The target is a winged helix-turn-helix transcriptional regulator from Bacillota.

Target sequence: MTEQRAAIRRIMIAVNRIENIYEKISKELGVKANIIRLLYALDDGIPHSQKQICEEWLFPRTTLNTITKECVEKGYITLEQIPGKRREMNICLTEAGRSYARESLDKIYNAEETALEKASPNATMIDELENFCDELKIAFKV

Starting minibinder: SEMRELNSEIHSLDEAAMRLAGLDPDEDNYTMDELLAKVRENAAAGDPDAQEAAVSLEEAKEKSDYANSQ

A model of the two together, with the target as the first chain:
Amino acid sequence: MTEQRAAIRRIMIAVNRIENIYEKISKELGVKANIIRLLYALDDGIPHSQKQICEEWLFPRTTLNTITKECVEKGYITLEQIPGKRREMNICLTEAGRSYARESLDKIYNAEETALEKASPNATMIDELENFCDELKIAFKV
Amino acid sequence: SEMRELNSEIHSLDEAAMRLAGLDPDEDNYTMDELLAKVRENAAAGDPDAQEAAVSLEEAKEKSDYANSQ
């Protein structure tokens, strides 16, 4: 096995480890996994389109539409029309939605911050990972 | 993970059904139940693409209901 192949393998194993950790924690939190994931995706303080959420967070579109309808009924989000789109909407947290998101995600946020501080990665790590994702997309022509 | 695999299967079935029904996922924001109702209506009207799409959507709905219960 070449050093290059070994490095790529280590990246893929690390991604799988992260996914498995989040899967275990999602069960422990007592909130439905798809709702936790939507709240996590929305809790950066800016509006997100339905298309963006599907693509970046890997939601099936009908699943996202079902969950957003539930969250609108519960008062956690609003849907706002995007200029130039007929039905595509921006998803926005309400104040109640932000409070519910913070309550639901508090354990996750605390663990993430602790892990990042202890790992203390080089400042370039995020850029390097994003660059690998970009080059992988180019190499597969996707 | 089970959830990632379910989401991938639902996405493929949804996308296939929407294409057969002539719907645009970027412009049409149907829930699973709304999409299935729409496709069943067209299938009852005799559209063979909608008849095929309805079969796929029944499977997608079962997977979606399971995933959303988790």

All structures and binding outcomes here are computational estimates, and none has been measured.

Problem: The binder's Met32, in helix 2, rests against target Thr62. What's the predicted binding outcome of mutating methionine 32 to leucine?

Solution: A large reduction, with no reliable bound pose. Leucine is also hydrophobic, so its branched shape may be the trouble. The starting sequence remains the working design, which changes only when a candidate improves on it.

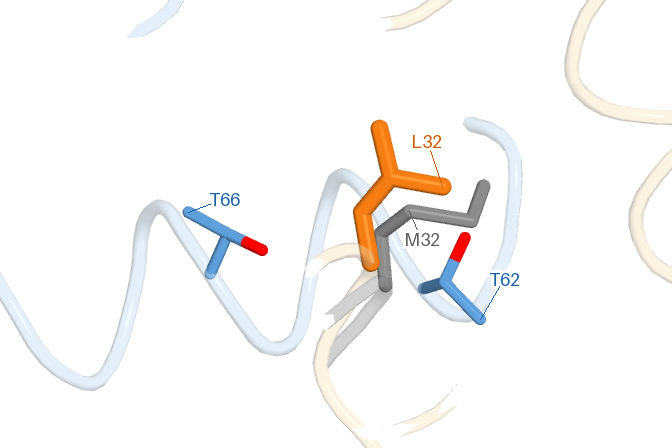
Methionine 32 (old side chain, gray) to leucine (new, orange), beside target Thr62 and Thr66 (blue). These views use one predicted model apiece and draw its polar contacts as dashes; the description keeps to bonds found in a majority of the models.

Problem: The binder's loop residue Thr31 lies against target Asn65 and Thr66. Is threonine 31 to aspartate likely to strengthen binding?

Solution: Yes, the predicted gain is large, and the mutation is kept. Asp31 only grazes target Asn65, but the binder shifts: Asp14 hydrogen-bonds to the backbone of target Arg61, Met18 meets that arginine, and Tyr30 meets target Arg87. These gains apparently outweigh losing salt bridges to target Lys51 and Lys69 and a hydrogen bond to Asn65.

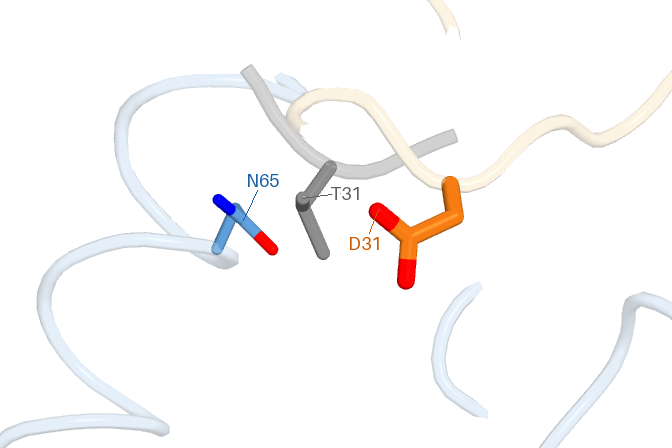
Threonine 31 to aspartate near target Asn65, with the old binder overlaid on the new pose.

Problem: The binder's Ala60, in helix 3, sits against target Thr62. Is alanine 60 to glycine beneficial, detrimental or neutral?

Solution: Strongly detrimental in the prediction, which finds no convincing complex. Glycine removes the contacting methyl group and may also loosen the helix.

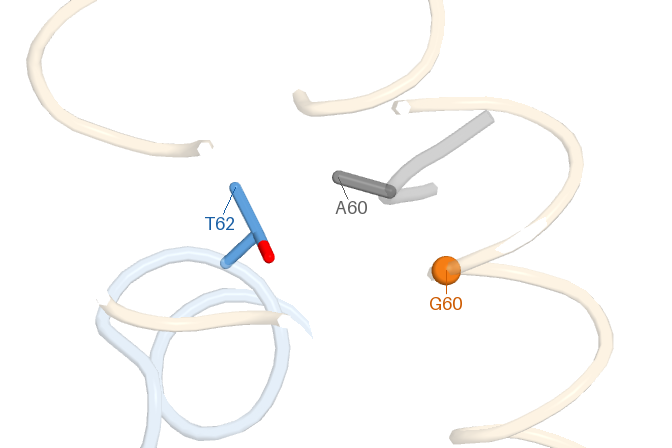
Alanine 60 to glycine, beside target Thr62.

Problem: In binder helix 1, Arg4 forms a salt bridge with target Glu19, while Asp14 hydrogen-bonds to target Thr62 and the backbone of Arg61 and Thr62. Verdict on arginine 4 to aspartate plus aspartate 14 to glutamate?

Solution: Predicted to be very detrimental. Glu14 keeps the hydrogen bonds, but Asp4 puts a negative charge near target Glu19, and binder Ala60 loses its contact with target Thr62. Repulsion is a plausible cause, though neither mutation is tested alone.

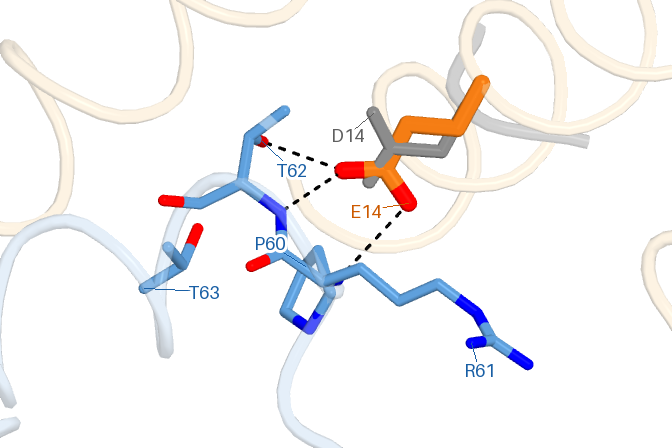
Aspartate 14 to glutamate, with target Pro60, Arg61, Thr62 and Thr63.

Problem: In binder helix 3, Lys61 leans on target Thr62 and Ser69 brushes target Lys32. True or false: lysine 61 to asparagine plus serine 69 to alanine would favor binding.

Solution: True; predicted binding improves, and both mutations join Asp31 in the working design. Asn61 skims target Thr62 and Thr66, and Ala69 still brushes Lys32. Binder Ser64 now hydrogen-bonds to target Thr62 instead of simply pressing against it. That may explain the gain, which cannot be assigned to either mutation.

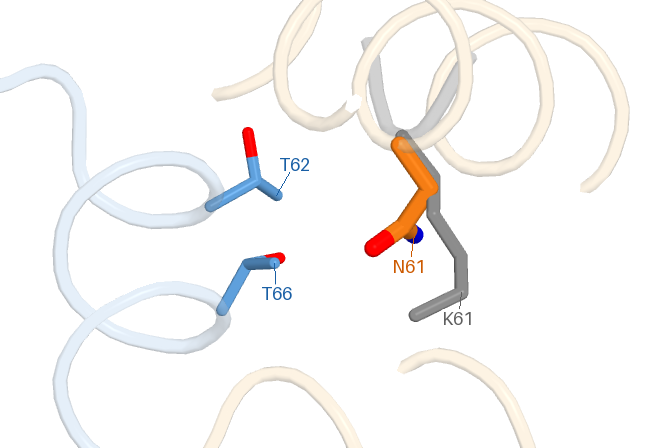
Lysine 61 to asparagine, near target Thr62 and Thr66.

Problem: Binder Met32 now nestles against target Arg61, Thr62 and Asn65. What's the predicted outcome of methionine 32 to phenylalanine?

Solution: A large reduction. Phe32 touches the same residues, but binder Asn29 and Tyr30 let go of target Arg87, and Tyr30 meets target Arg61 instead. The rigid ring seems to disturb the neighboring loop.

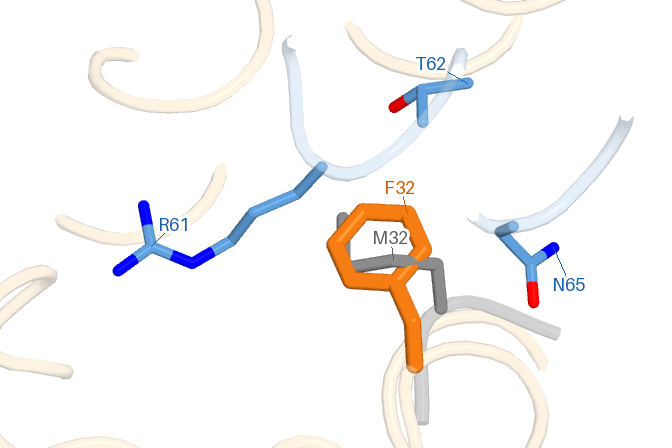
Methionine 32 to phenylalanine, among target Arg61, Thr62 and Asn65.

Problem: In binder helix 1, Met3 grazes target Glu23 and Ile10 rests on target Pro60. Is methionine 3 to isoleucine plus isoleucine 10 to arginine likely to strengthen binding?

Solution: No, it probably weakens it greatly, and no dependable pose emerges. Putting a charge against the nonpolar proline ring is the likelier culprit, but the effects are not separated.

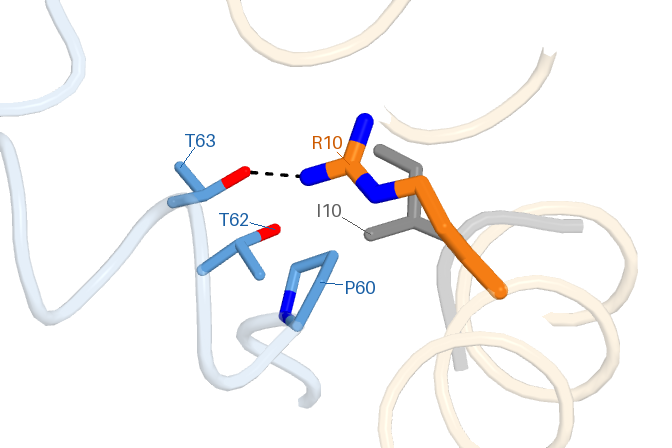
Isoleucine 10 to arginine, near target Pro60, Thr62 and Thr63.

Problem: Glu34 in binder helix 2 forms a salt bridge with target Arg87, and Ala67 in helix 3 just reaches target Asn34. Choose a label for glutamate 34 to aspartate plus alanine 67 to leucine: beneficial, detrimental or neutral.

Solution: Detrimental, by a wide predicted margin. The salt bridge survives, while Leu67 finds no lasting contact. Binder Leu36 and Asn61 gain contacts around target Thr62, but Ala60 loses its own, and Asn29 and Tyr30 release target Arg87. Perhaps the shorter acid draws that arginine away from the loop.

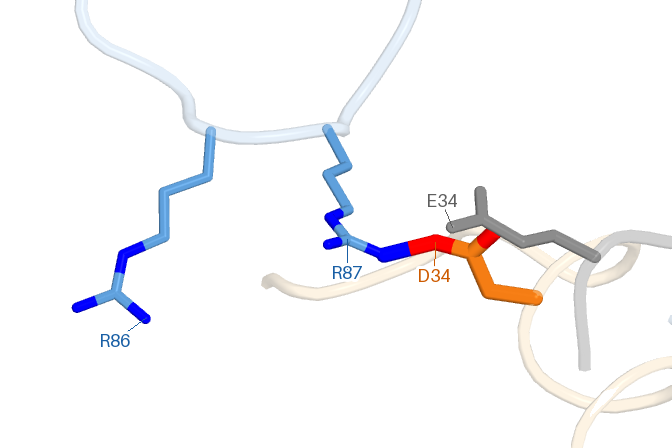
Glutamate 34 to aspartate, with target Arg86 and Arg87.

Problem: Binder Asn61 skims target Thr62 and Thr66. Farther along helix 3, Asn68 touches target Ile67 and hydrogen-bonds to Asn34 and the Thr63 backbone. Verdict on asparagine 61 to glutamine plus asparagine 68 to tyrosine?

Solution: Very detrimental, as modelled. Gln61 hydrogen-bonds to target Thr66, and Tyr68 to target Glu70 while lying against Asn34 and Ile35. These seem poor replacements for the hydrogen bonds lost from binder Asn68, Asn29 and Ser64.

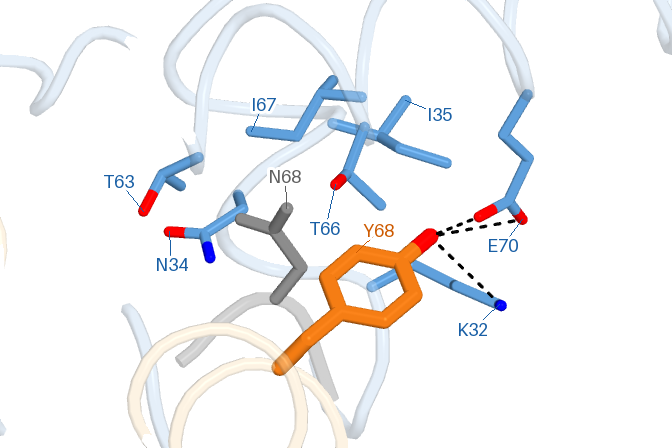
Asparagine 68 to tyrosine, with target residues including Asn34, Ile35 and Glu70.

Problem: Binder Glu15, in helix 1, lightly touches target Arg61, as Ala69 does target Lys32. True or false: glutamate 15 to methionine plus alanine 69 to leucine would favor binding.

Solution: False; predicted binding falls sharply. Met15 makes no stable contact, and Leu69 stays marginal. Binder Asn68 loses its hydrogen bond to the target's Thr63 backbone, which may contribute, though the contacts hardly explain so large a drop.

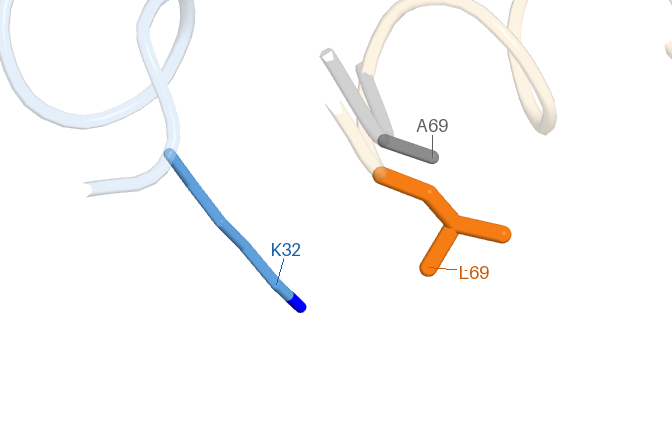
Alanine 69 to leucine, beside target Lys32.

Problem: At the binder's tip, Ser1 hydrogen-bonds to target Glu19 and Glu23, while binder Ala67 grazes target Asn34. What's the predicted outcome of serine 1 to asparagine plus alanine 67 to histidine?

Solution: A large reduction, leaving no trustworthy pose. Asparagine may fit the glutamates less well than a small hydroxyl does, or histidine may crowd its surroundings.

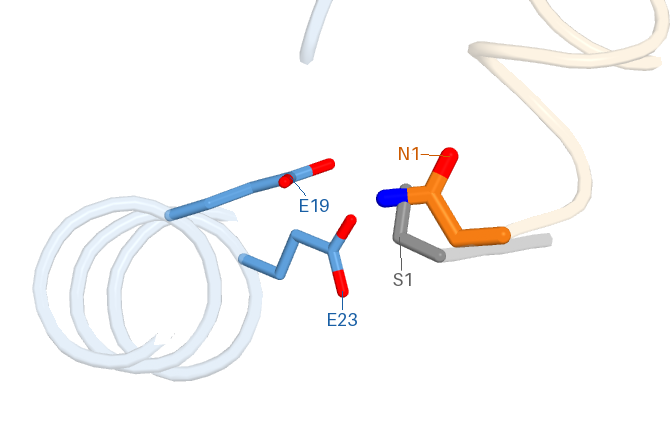
Serine 1 to asparagine, overlaid on the earlier pose beside target Glu19 and Glu23.

Problem: Binder Ala60 holds its methyl group against target Thr62. Is alanine 60 to asparagine likely to strengthen binding?

Solution: No, much weaker binding is expected, and the candidate cannot be placed reliably. Since glycine also fares badly, this spot appears to suit a small side chain that favors a helix.

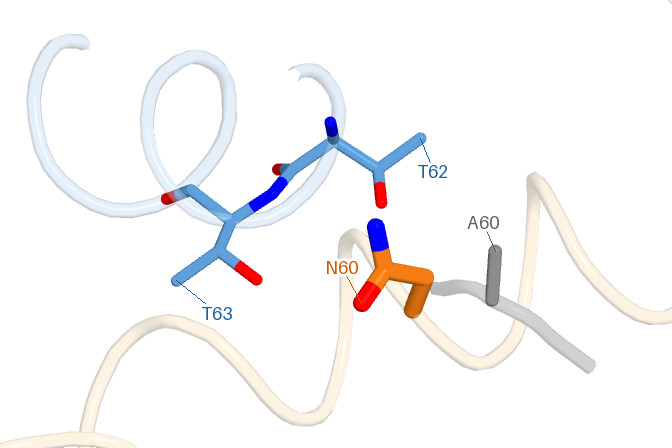
Alanine 60 to asparagine, overlaid on the earlier pose near target Thr62 and Thr63.

Problem: Binder Ala60 contacts target Thr62, and binder Asn68 engages target Asn34, Thr63 and Ile67. Is alanine 60 to methionine plus asparagine 68 to tyrosine beneficial, detrimental or neutral?

Solution: Predicted to be strongly detrimental, with no settled pose. Both mutations add bulk where smaller residues already fit, so either could be responsible.

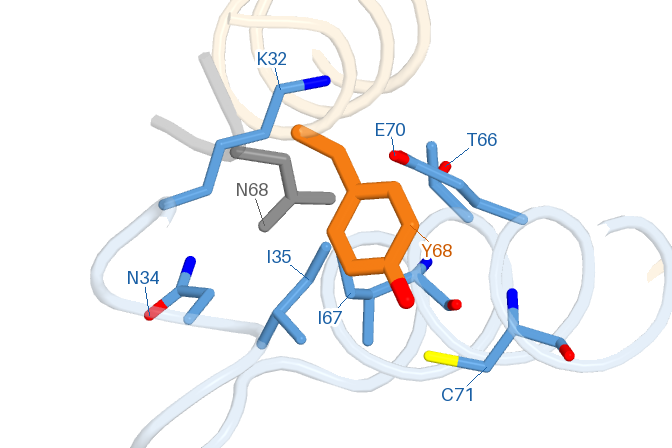
Asparagine 68 to tyrosine, overlaid on the earlier pose near target Asn34, Ile67 and Glu70.

Problem: The binder's Asn68 hydrogen-bonds to target Asn34 and the Thr63 backbone. Verdict on asparagine 68 to histidine alone?

Solution: Highly detrimental in the prediction, and no credible complex forms. Histidine can make hydrogen bonds too, but its ring probably cannot reproduce the amide's geometry.

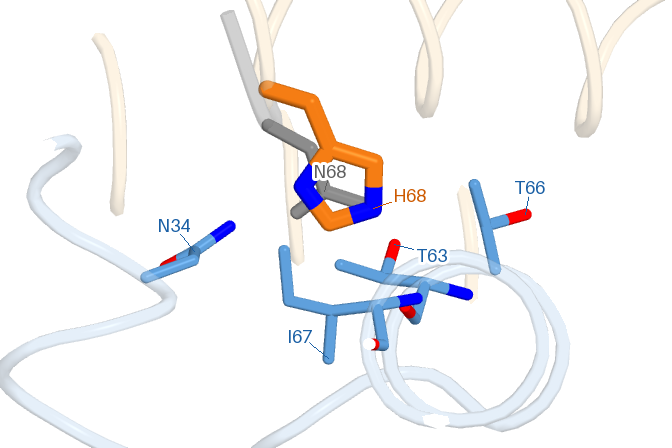
Asparagine 68 to histidine, overlaid on the earlier pose with target Asn34, Thr63, Thr66 and Ile67.

Problem: Binder Met32 spans target Arg61, Thr62 and Asn65. True or false: methionine 32 to serine would favor binding.

Solution: False; predicted binding weakens. Of those partners, Ser32 keeps only Asn65, and binder Ser64 loses its hydrogen bond to target Thr62. The penalty is milder than for leucine or phenylalanine, suggesting that underfilling this space costs less than filling it with an ill-fitting shape.

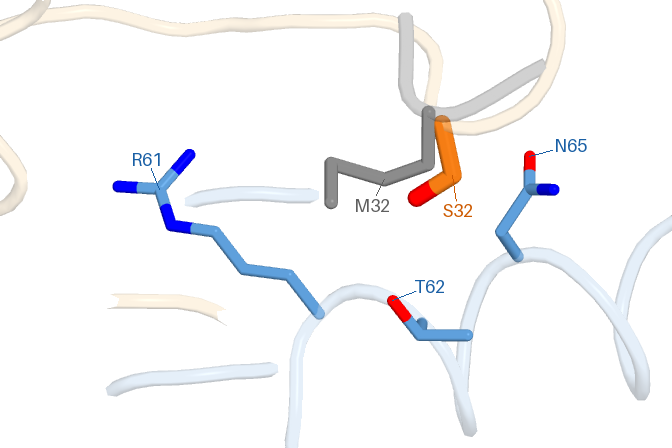
Methionine 32 to serine, with target Arg61, Thr62 and Asn65.

Problem: In binder helix 3, Ser64 hydrogen-bonds to target Thr62 and Thr63, and Ala69 brushes target Lys32. What's the predicted outcome of serine 64 to alanine plus alanine 69 to phenylalanine?

Solution: A large reduction. Phe69 lies against target Thr66 and Glu70, and its backbone hydrogen-bonds to Lys32. Ala64 touches target Thr62, which binder Met32 no longer does. Losing the serine hydroxyl plausibly outweighs the gains, although the phenylalanine may share the blame.

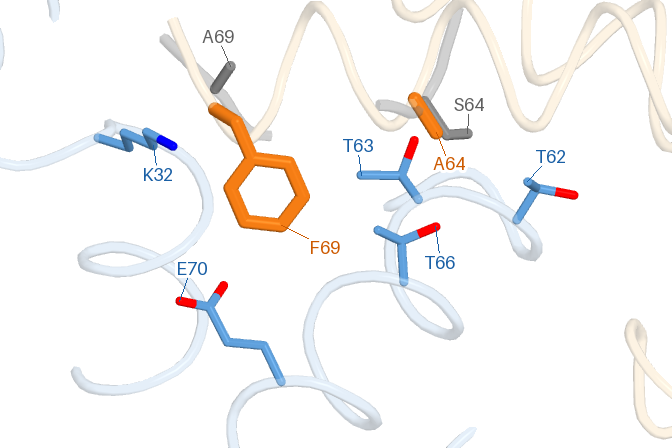
Serine 64 to alanine and alanine 69 to phenylalanine, with target Lys32, Thr62, Thr63, Thr66 and Glu70.

Problem: Binder Ser64 bonds to both of those target threonines, including the Thr63 backbone. Is serine 64 to aspartate likely to strengthen binding?

Solution: No, it probably weakens it severely, with no clear pose remaining. Aspartate cannot donate a hydrogen bond as serine does, and its charge may be costly to bury.

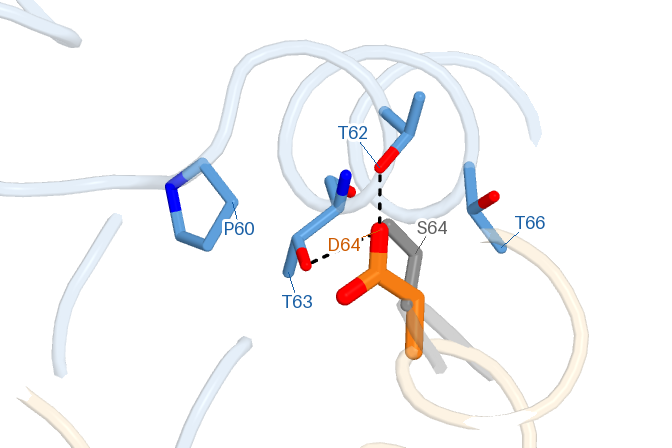
Serine 64 to aspartate, near target Pro60, Thr62, Thr63 and Thr66.

Problem: His11 in binder helix 1 makes only glancing contact with target Pro60. Which label fits histidine 11 to isoleucine: beneficial, detrimental or neutral?

Solution: Detrimental, with a large predicted loss and no reliable pose. So light a contact does not explain the result.

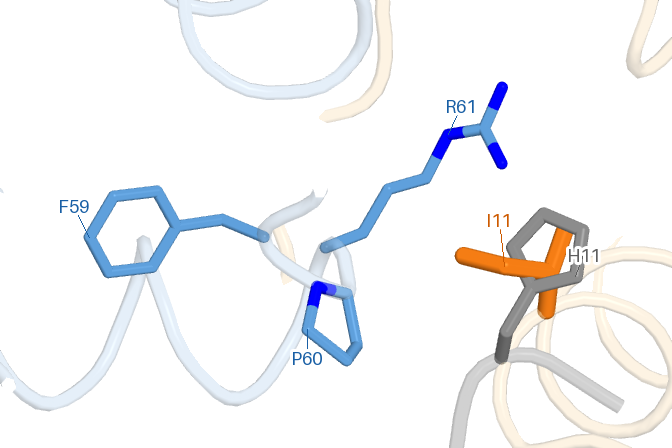
Histidine 11 to isoleucine, overlaid on the earlier pose beside target Phe59, Pro60 and Arg61.

The best design carries threonine 31 to aspartate, lysine 61 to asparagine and serine 69 to alanine. It is predicted to bind far better than the start, with a confidently modelled interface.

Final sequence: SEMRELNSEIHSLDEAAMRLAGLDPDEDNYDMDELLAKVRENAAAGDPDAQEAAVSLEEANEKSDYANAQ

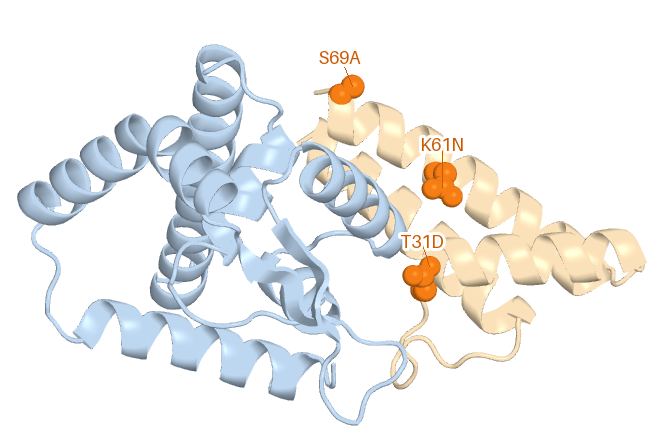
The final complex, with the target pale blue, the binder pale orange and the mutated side chains as orange spheres.

The predictions favor a binder that closely surrounds target Pro60 through Thr63. On the binder, that means a hydrophobic Ile10 against the proline, an acidic Asp14 meeting the backbone, a flexible, unbranched Met32, a small Ala60, a hydroxyl at Ser64 and a compact amide at Asn68. Single mutations support the choices at 32, 60, 64 and 68, and also favor His11 and Asp31 despite their light contacts.

Around that center, the favored design matches the target's charges: binder Arg4 pairs with target Glu19, Asp33 with target Lys69, and Glu34 with target Arg87, which binder Asn29 and Tyr30 also hold. The predictions argue against placing an acid near target Glu19, disturbing the loop beside target Arg87, or adding bulk along binder helix 3, especially where new contacts come at the expense of existing hydrogen bonds.